The target was a cupin domain-containing protein.

Target sequence: MIAKKEARSYVYVIKGVRRKTLAVGDKGLMSQFLLEEGAVLPLHSHPHEQIGYLQSGEIVLVIGEEEHLLQAGDSWAIPADMPHAARAVKDSAALEVFMPVRQDYLD

Starting minibinder sequence: GERERLREIARAVFDLRREGRSVQEIRDAVRRRFGISKRKFFTLRLIAGYVLEKTPGLPREEARAALIRFLDENYAEELLRMD

The predicted pose of the binder on its target:
Amino acid sequence: MIAKKEARSYVYVIKGVRRKTLAVGDKGLMSQFLLEEGAVLPLHSHPHEQIGYLQSGEIVLVIGEEEHLLQAGDSWAIPADMPHAARAVKDSAALEVFMPVRQDYLD
Amino acid sequence: GERERLREIARAVFDLRREGRSVQEIRDAVRRRFGISKRKFFTLRLIAGYVLEKTPGLPREEARAALIRFLDENYAEELLRMD
């Protein structure tokens, strides 16, 4: 199924972090995250595996207890239930696929 | 109160990170002294990292003041609701 860029609006996750769900399939969904410079997404976990790609910007991604500095073009895979966090070094945009579908992201 | 305690924890994380201590060293020291959750600790560590990047070469007290301003303005309420 096609999701046009106008199909959904951005929803705030926390100060400086917005998300928008893009395509939704039977086994997963893709969301875009926009992070303002200095934004921090606190440590959290969920039962969904998450595969991401940094479209633009620069972030520090915490997986487990390790920090990883990522540039545009870098990608990551975070296993189900693995704690993770992030901060934006500068304004950043990321695509993230969650498997299985995150029901709370079907807004 | 709770906010002053949060500021004290944030300063402790910041000082140790500024000194170049490992994540485990900082976690052990802060957890023993304050008993904070893993979630709060790693979130504060990220905040500390950002402020360190923004305060190169500043004296310790000026850098700590910048940390507290950033925390109070942006994350204090979220961190207080955490756990």

All structures and outcomes were computed predictions, and nothing was measured in the laboratory.

K54F+E78M came out far behind the starting design, which remained the reference. Binder Lys54 had formed a salt bridge with target Glu37, whereas the uncharged Phe54 found no lasting partner. Met78 retained the contact of Glu78 with target Ile14 and added Pro42. The lost charge pair was a plausible cause, although the two mutations were not separated.

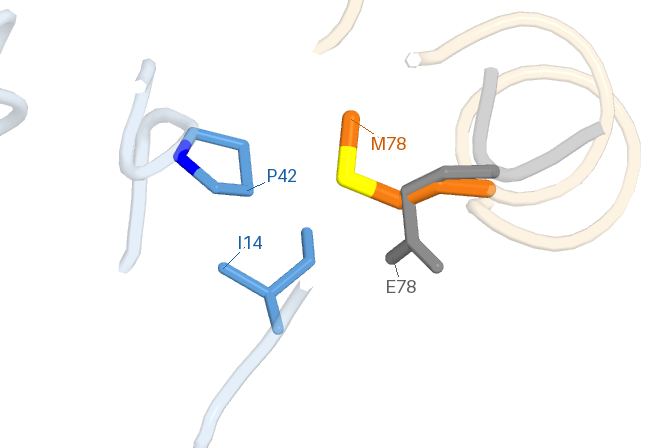
E78M with target Ile14 and Pro42, showing the old side chain in gray, the new one in orange and target residues in blue. These views use one predicted model apiece and draw its polar contacts as dashes; the discussion ignores those that don't recur across predictions.

R27M+Y75R was about level with the reference and was not kept. In binder helix 2, Met27 gave up a salt bridge with target Glu65. In helix 4, Arg75 lost the tyrosine's contacts with target Ala39 and Val40, including a backbone hydrogen bond. New interactions, among them a salt bridge from binder Lys38 to target Glu65, may have compensated.

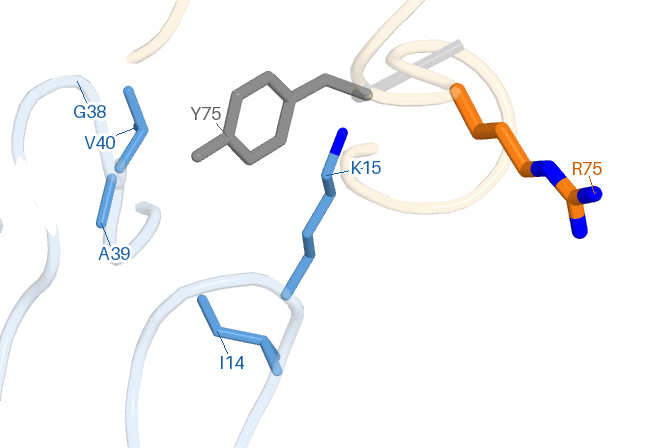
Y75R near target Ile14, Lys15, Ala39 and Val40.

L46Y+E78D was much less likely to bind, by the model. Leu46, in binder helix 3, had nestled among target Val40, Val62, Ala85, Ala86 and Arg87, while Glu78 lay against target Ile14. The variant could not be placed reliably. A bulkier, more polar tyrosine may have fitted that largely nonpolar strand surface poorly, but the shorter Asp78 could also have contributed.

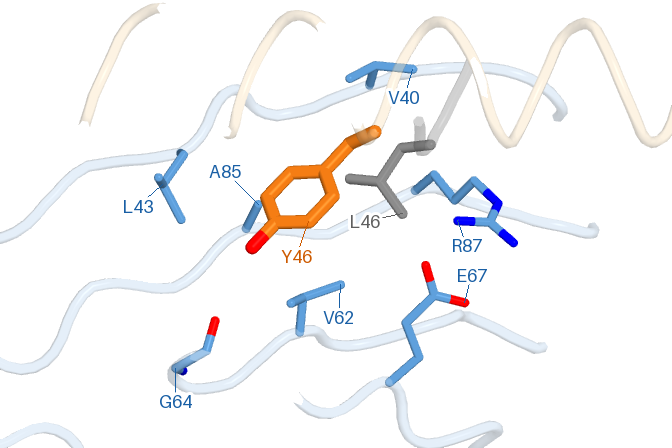
L46Y among target Val40, Val62, Ala85 and Arg87.

R39K left the prediction essentially unchanged, and the reference stood. Lysine at this helix 3 position still lay against target Leu43 but lacked the arginine's hydrogen bond to its backbone, suggesting that the bond was dispensable.

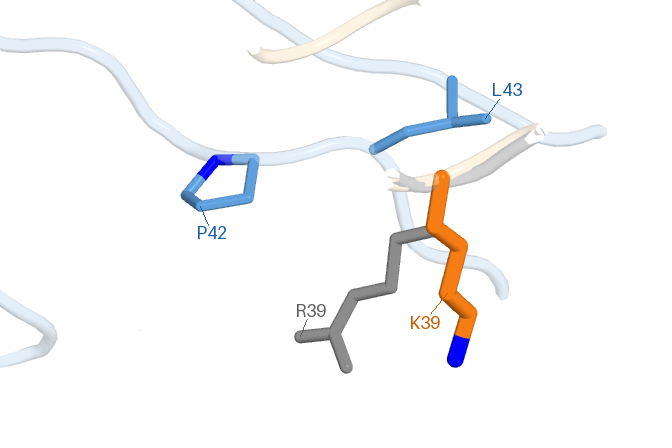
R39K beside target Pro42 and Leu43.

With E73Y+N74W, the design fell behind. Both new rings in helix 4 touched target Lys15, and Trp74 also reached target Gly16, but the hydrogen bond from binder Asn74 to Lys15 disappeared. Binder Lys38 also left target Leu43. The added aromatic contact brought no net benefit, and the cost could not be assigned to either mutation.

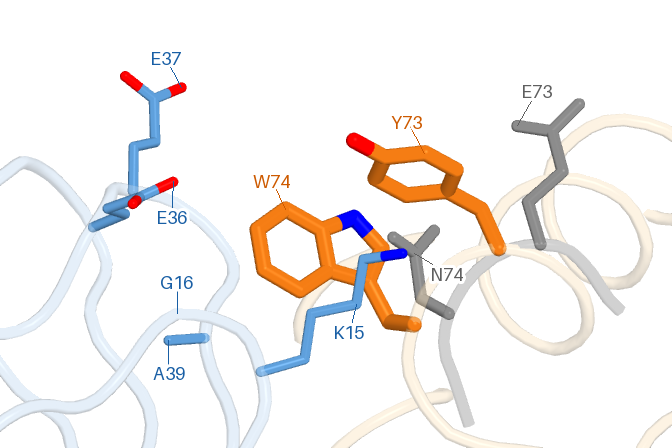
E73Y+N74W near target Lys15 and Gly16.

Y50D put the design far behind the reference. The ring of Tyr50, in helix 3, had rested against target Gly38 and Arg87. Aspartate gained a salt bridge with Arg87 but lost Gly38, and binder Lys54 no longer paired with target Glu37. The new charge pair apparently could not replace a broad ring and the neighboring interactions it supported.

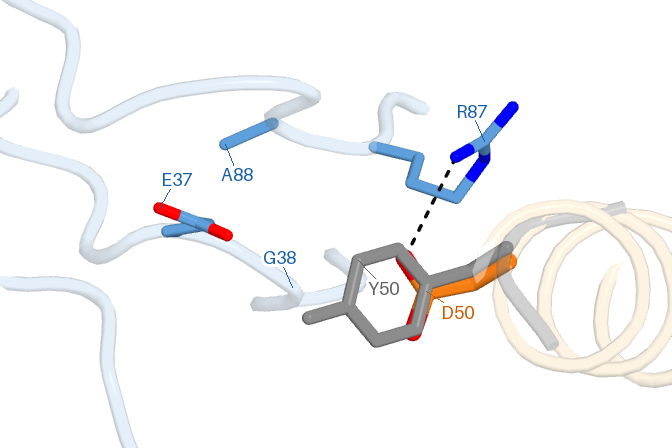
Y50D with target Glu37, Gly38, Arg87 and Ala88.

A76E came out ahead and became the reference. Neither alanine nor glutamate at this helix 4 position made a persistent target contact. Nearby, binder Tyr75 gained a hydrogen bond to the backbone of target Lys15, while binder Glu73 and Asn74 lost their hydrogen bonds to that residue. The effect may have been indirect, through a small adjustment of the helix.

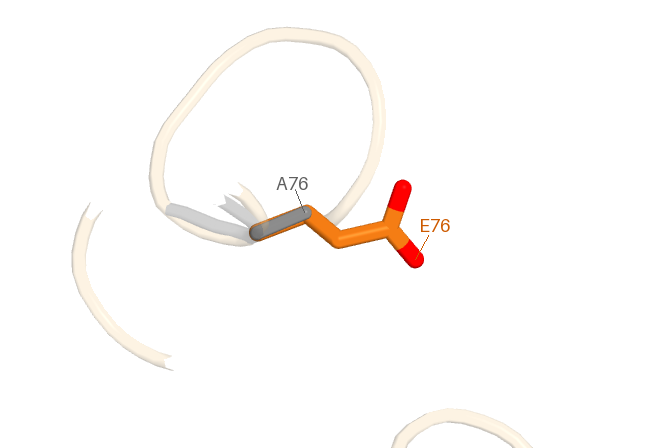
A76E, with no target residue near enough to be drawn.

By the model, K38Y+L46W made binding far less likely. Binder Lys38 had touched target Leu43, and Leu46 had occupied the patch around target Val40, Val60 and Val62. No dependable arrangement of the variant complex emerged. As with tyrosine, crowding by a large ring at position 46 was a reasonable inference, though again a second mutation was present.

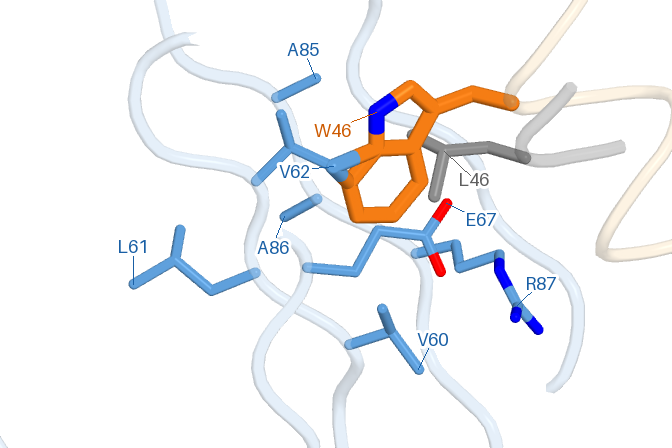
L46W among target Val60, Val62, Ala85 and Arg87.

F70Y finished behind the reference. Phe70, in helix 4, had only grazed target Gly38, and the added hydroxyl formed a hydrogen bond to that residue's backbone. Such a bond may not repay the cost of taking a hydroxyl out of water, but the contacts alone did not explain the result.

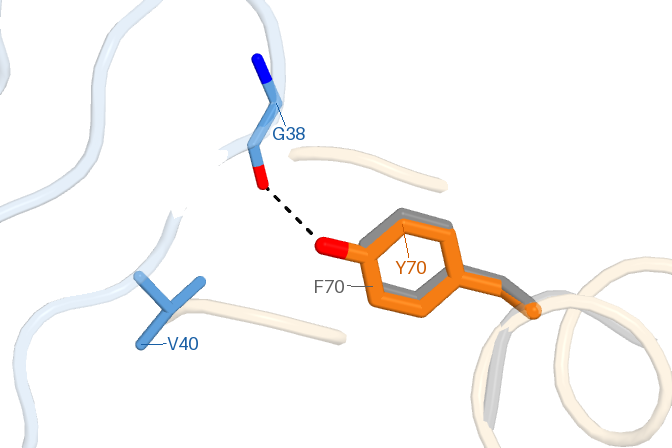
F70Y beside target Gly38 and Val40.

T43S+K54Y trailed the reference by a wide margin. Binder Thr43 had touched target Pro42 and hydrogen-bonded to the Leu43 backbone, while Lys54 had paired with target Glu37. The variant's placement was too uncertain to read new contacts. Serine lacked a methyl group and tyrosine lacked the positive charge; the latter loss echoed the K54F variant, without isolating the cause.

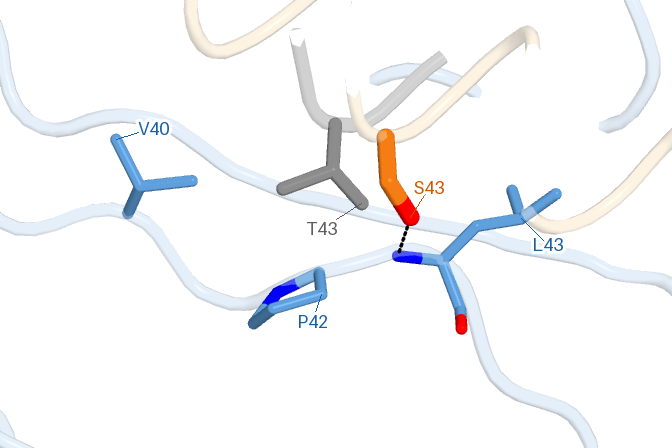
T43S near target Val40, Pro42 and Leu43.

E2S+E77D was more likely to bind, by the model, and both mutations joined A76E in the reference. Position 2 in helix 1 and position 77 in helix 4 had no consistent target contact before or after. The change removed one negative charge and shortened another acidic side chain, but the contacts offered no explanation for the gain.

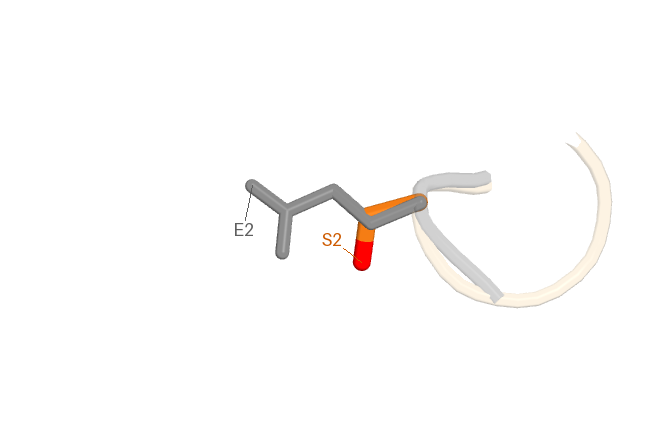
E2S, with no target residue within drawing distance.

F70Y, repeated on the updated reference, came out behind again. The hydroxyl once more bonded to the backbone of target Gly38, and this time binder Ile47 lost contact with target Val40. Phenylalanine was thus preferred in both backgrounds despite its marginal contact.

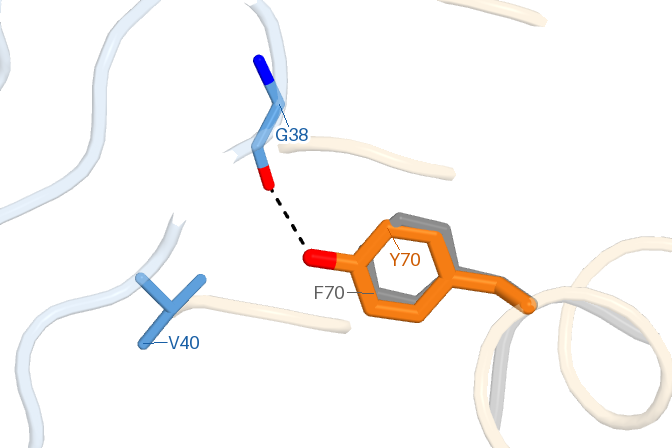
F70Y with target Gly38 and Val40.

For V23I+E53R, the predicted likelihood of binding dropped sharply. Val23 in helix 2 had only brushed target Glu65, whereas Glu53 in helix 3 had formed a salt bridge with target Arg87. The variant had no trustworthy binding geometry. Reversing the charge probably turned attraction to Arg87 into repulsion, although a role for Ile23 was not excluded.

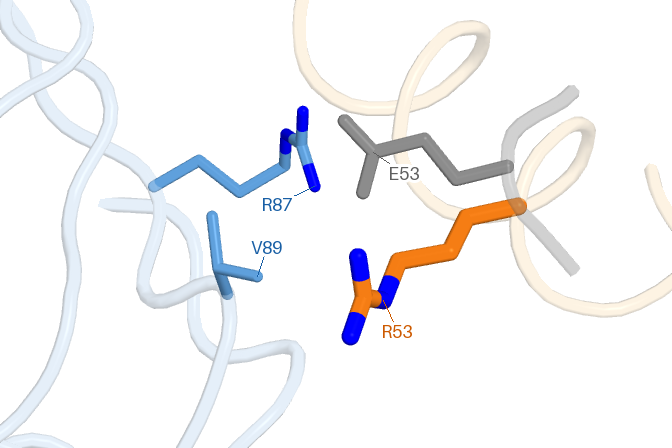
E53R near target Arg87 and Val89.

E78L was less likely to bind than the reference, by the model. Glu78 had rested against target Ile14, while leucine only skimmed target Val40 and Pro42. Binder Asp77 picked up target Tyr12 and Ile14, but binder Tyr75 lost its contact with Ile14 and its hydrogen bond to target Lys15. This reshuffling along helix 4 may have outweighed any benefit of a nonpolar side chain.

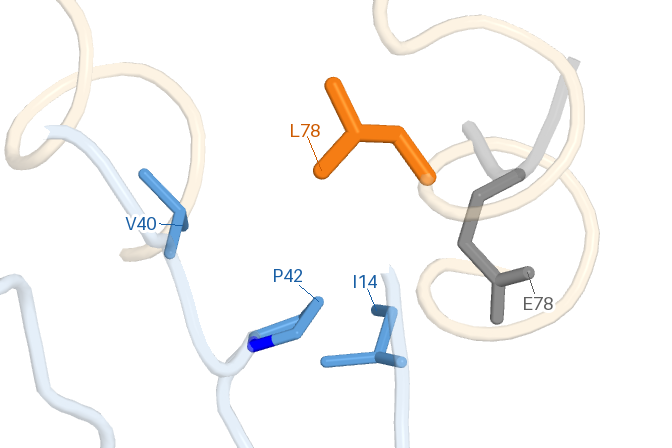
E78L with target Ile14, Val40 and Pro42.

F42Q+T43F moved ahead in the prediction and was carried forward. In helix 3, Gln42 stayed against target Leu43 but dropped the contact with Glu65, which binder Val23 and Arg45 now engaged. Phe43 gave up the threonine's hydrogen bond to target Leu43 and spread across Ile14, Val40 and Pro42. Fuller coverage of that nonpolar patch was a plausible advantage, but neither mutation was tested alone.

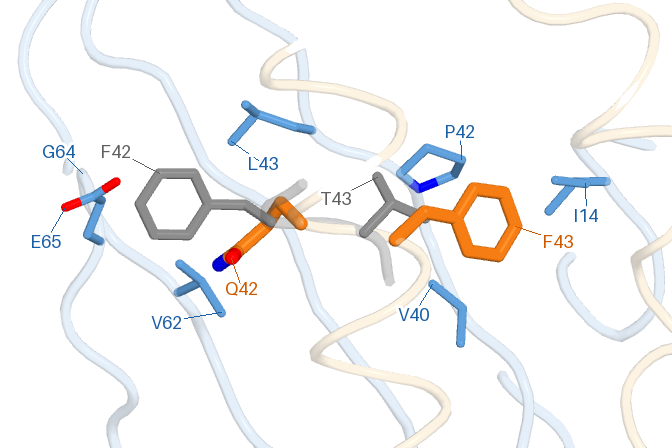
F42Q+T43F with target Ile14, Val40, Pro42, Leu43 and Glu65.

R39K+E53D roughly tied with the reference and was not adopted. Lys39 lost the hydrogen bond to the backbone of target Leu43 and made only glancing contact there, while Asp53 preserved the salt bridge with target Arg87. At binder position 53, charge appeared to matter more than length.

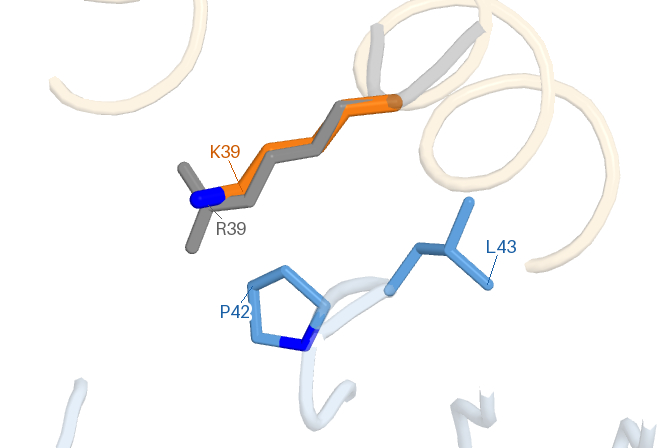
R39K near target Pro42 and Leu43.

The best design overall carried E2S+F42Q+T43F+A76E+E77D. It came out far ahead of the starting design, with a confidently predicted interface.

Final sequence: GSRERLREIARAVFDLRREGRSVQEIRDAVRRRFGISKRKFQFLRLIAGYVLEKTPGLPREEARAALIRFLDENYEDELLRMD

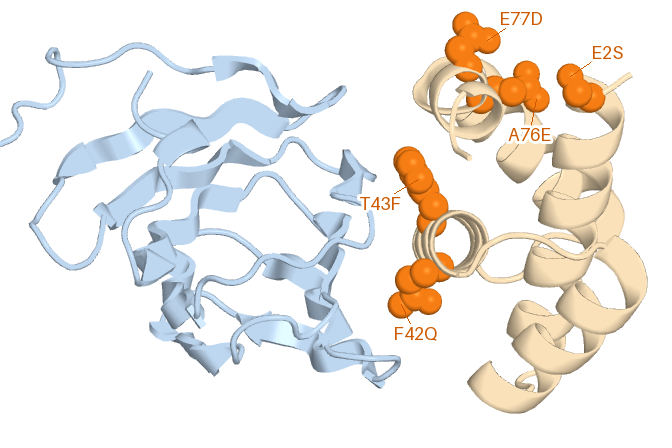
The whole final complex, with the target in pale blue, the binder in pale orange and side chains that differ from the start as orange spheres.

The predictions favored a binder whose helix 3 laid a nonpolar center on the target and flanked it with complementary charges. That center comprised leucine at binder position 46, against target Val40, Val62 and Arg87; tyrosine at 50, over target Gly38 and Arg87; and phenylalanine at 43, introduced together with Gln42, across target Ile14, Val40 and Pro42. At its edge, paired mutations pointed to an acidic residue at 53 for target Arg87 and lysine at 54 for target Glu37. In helix 4, the preferred residues were Phe70, Glu78 beside target Ile14, and Glu76 outside the contact surface. Binder Arg39 tolerated lysine, and Arg27 and Tyr75 could be replaced together despite their contacts.

The predictions disfavored variants with large aromatic residues at binder position 46, aromatics at 54 or at 73 and 74 together, aspartate at 50, arginine at 53, tyrosine at 70 or leucine at 78. An extra hydrogen bond or salt bridge was not, by itself, enough to make predicted binding more likely.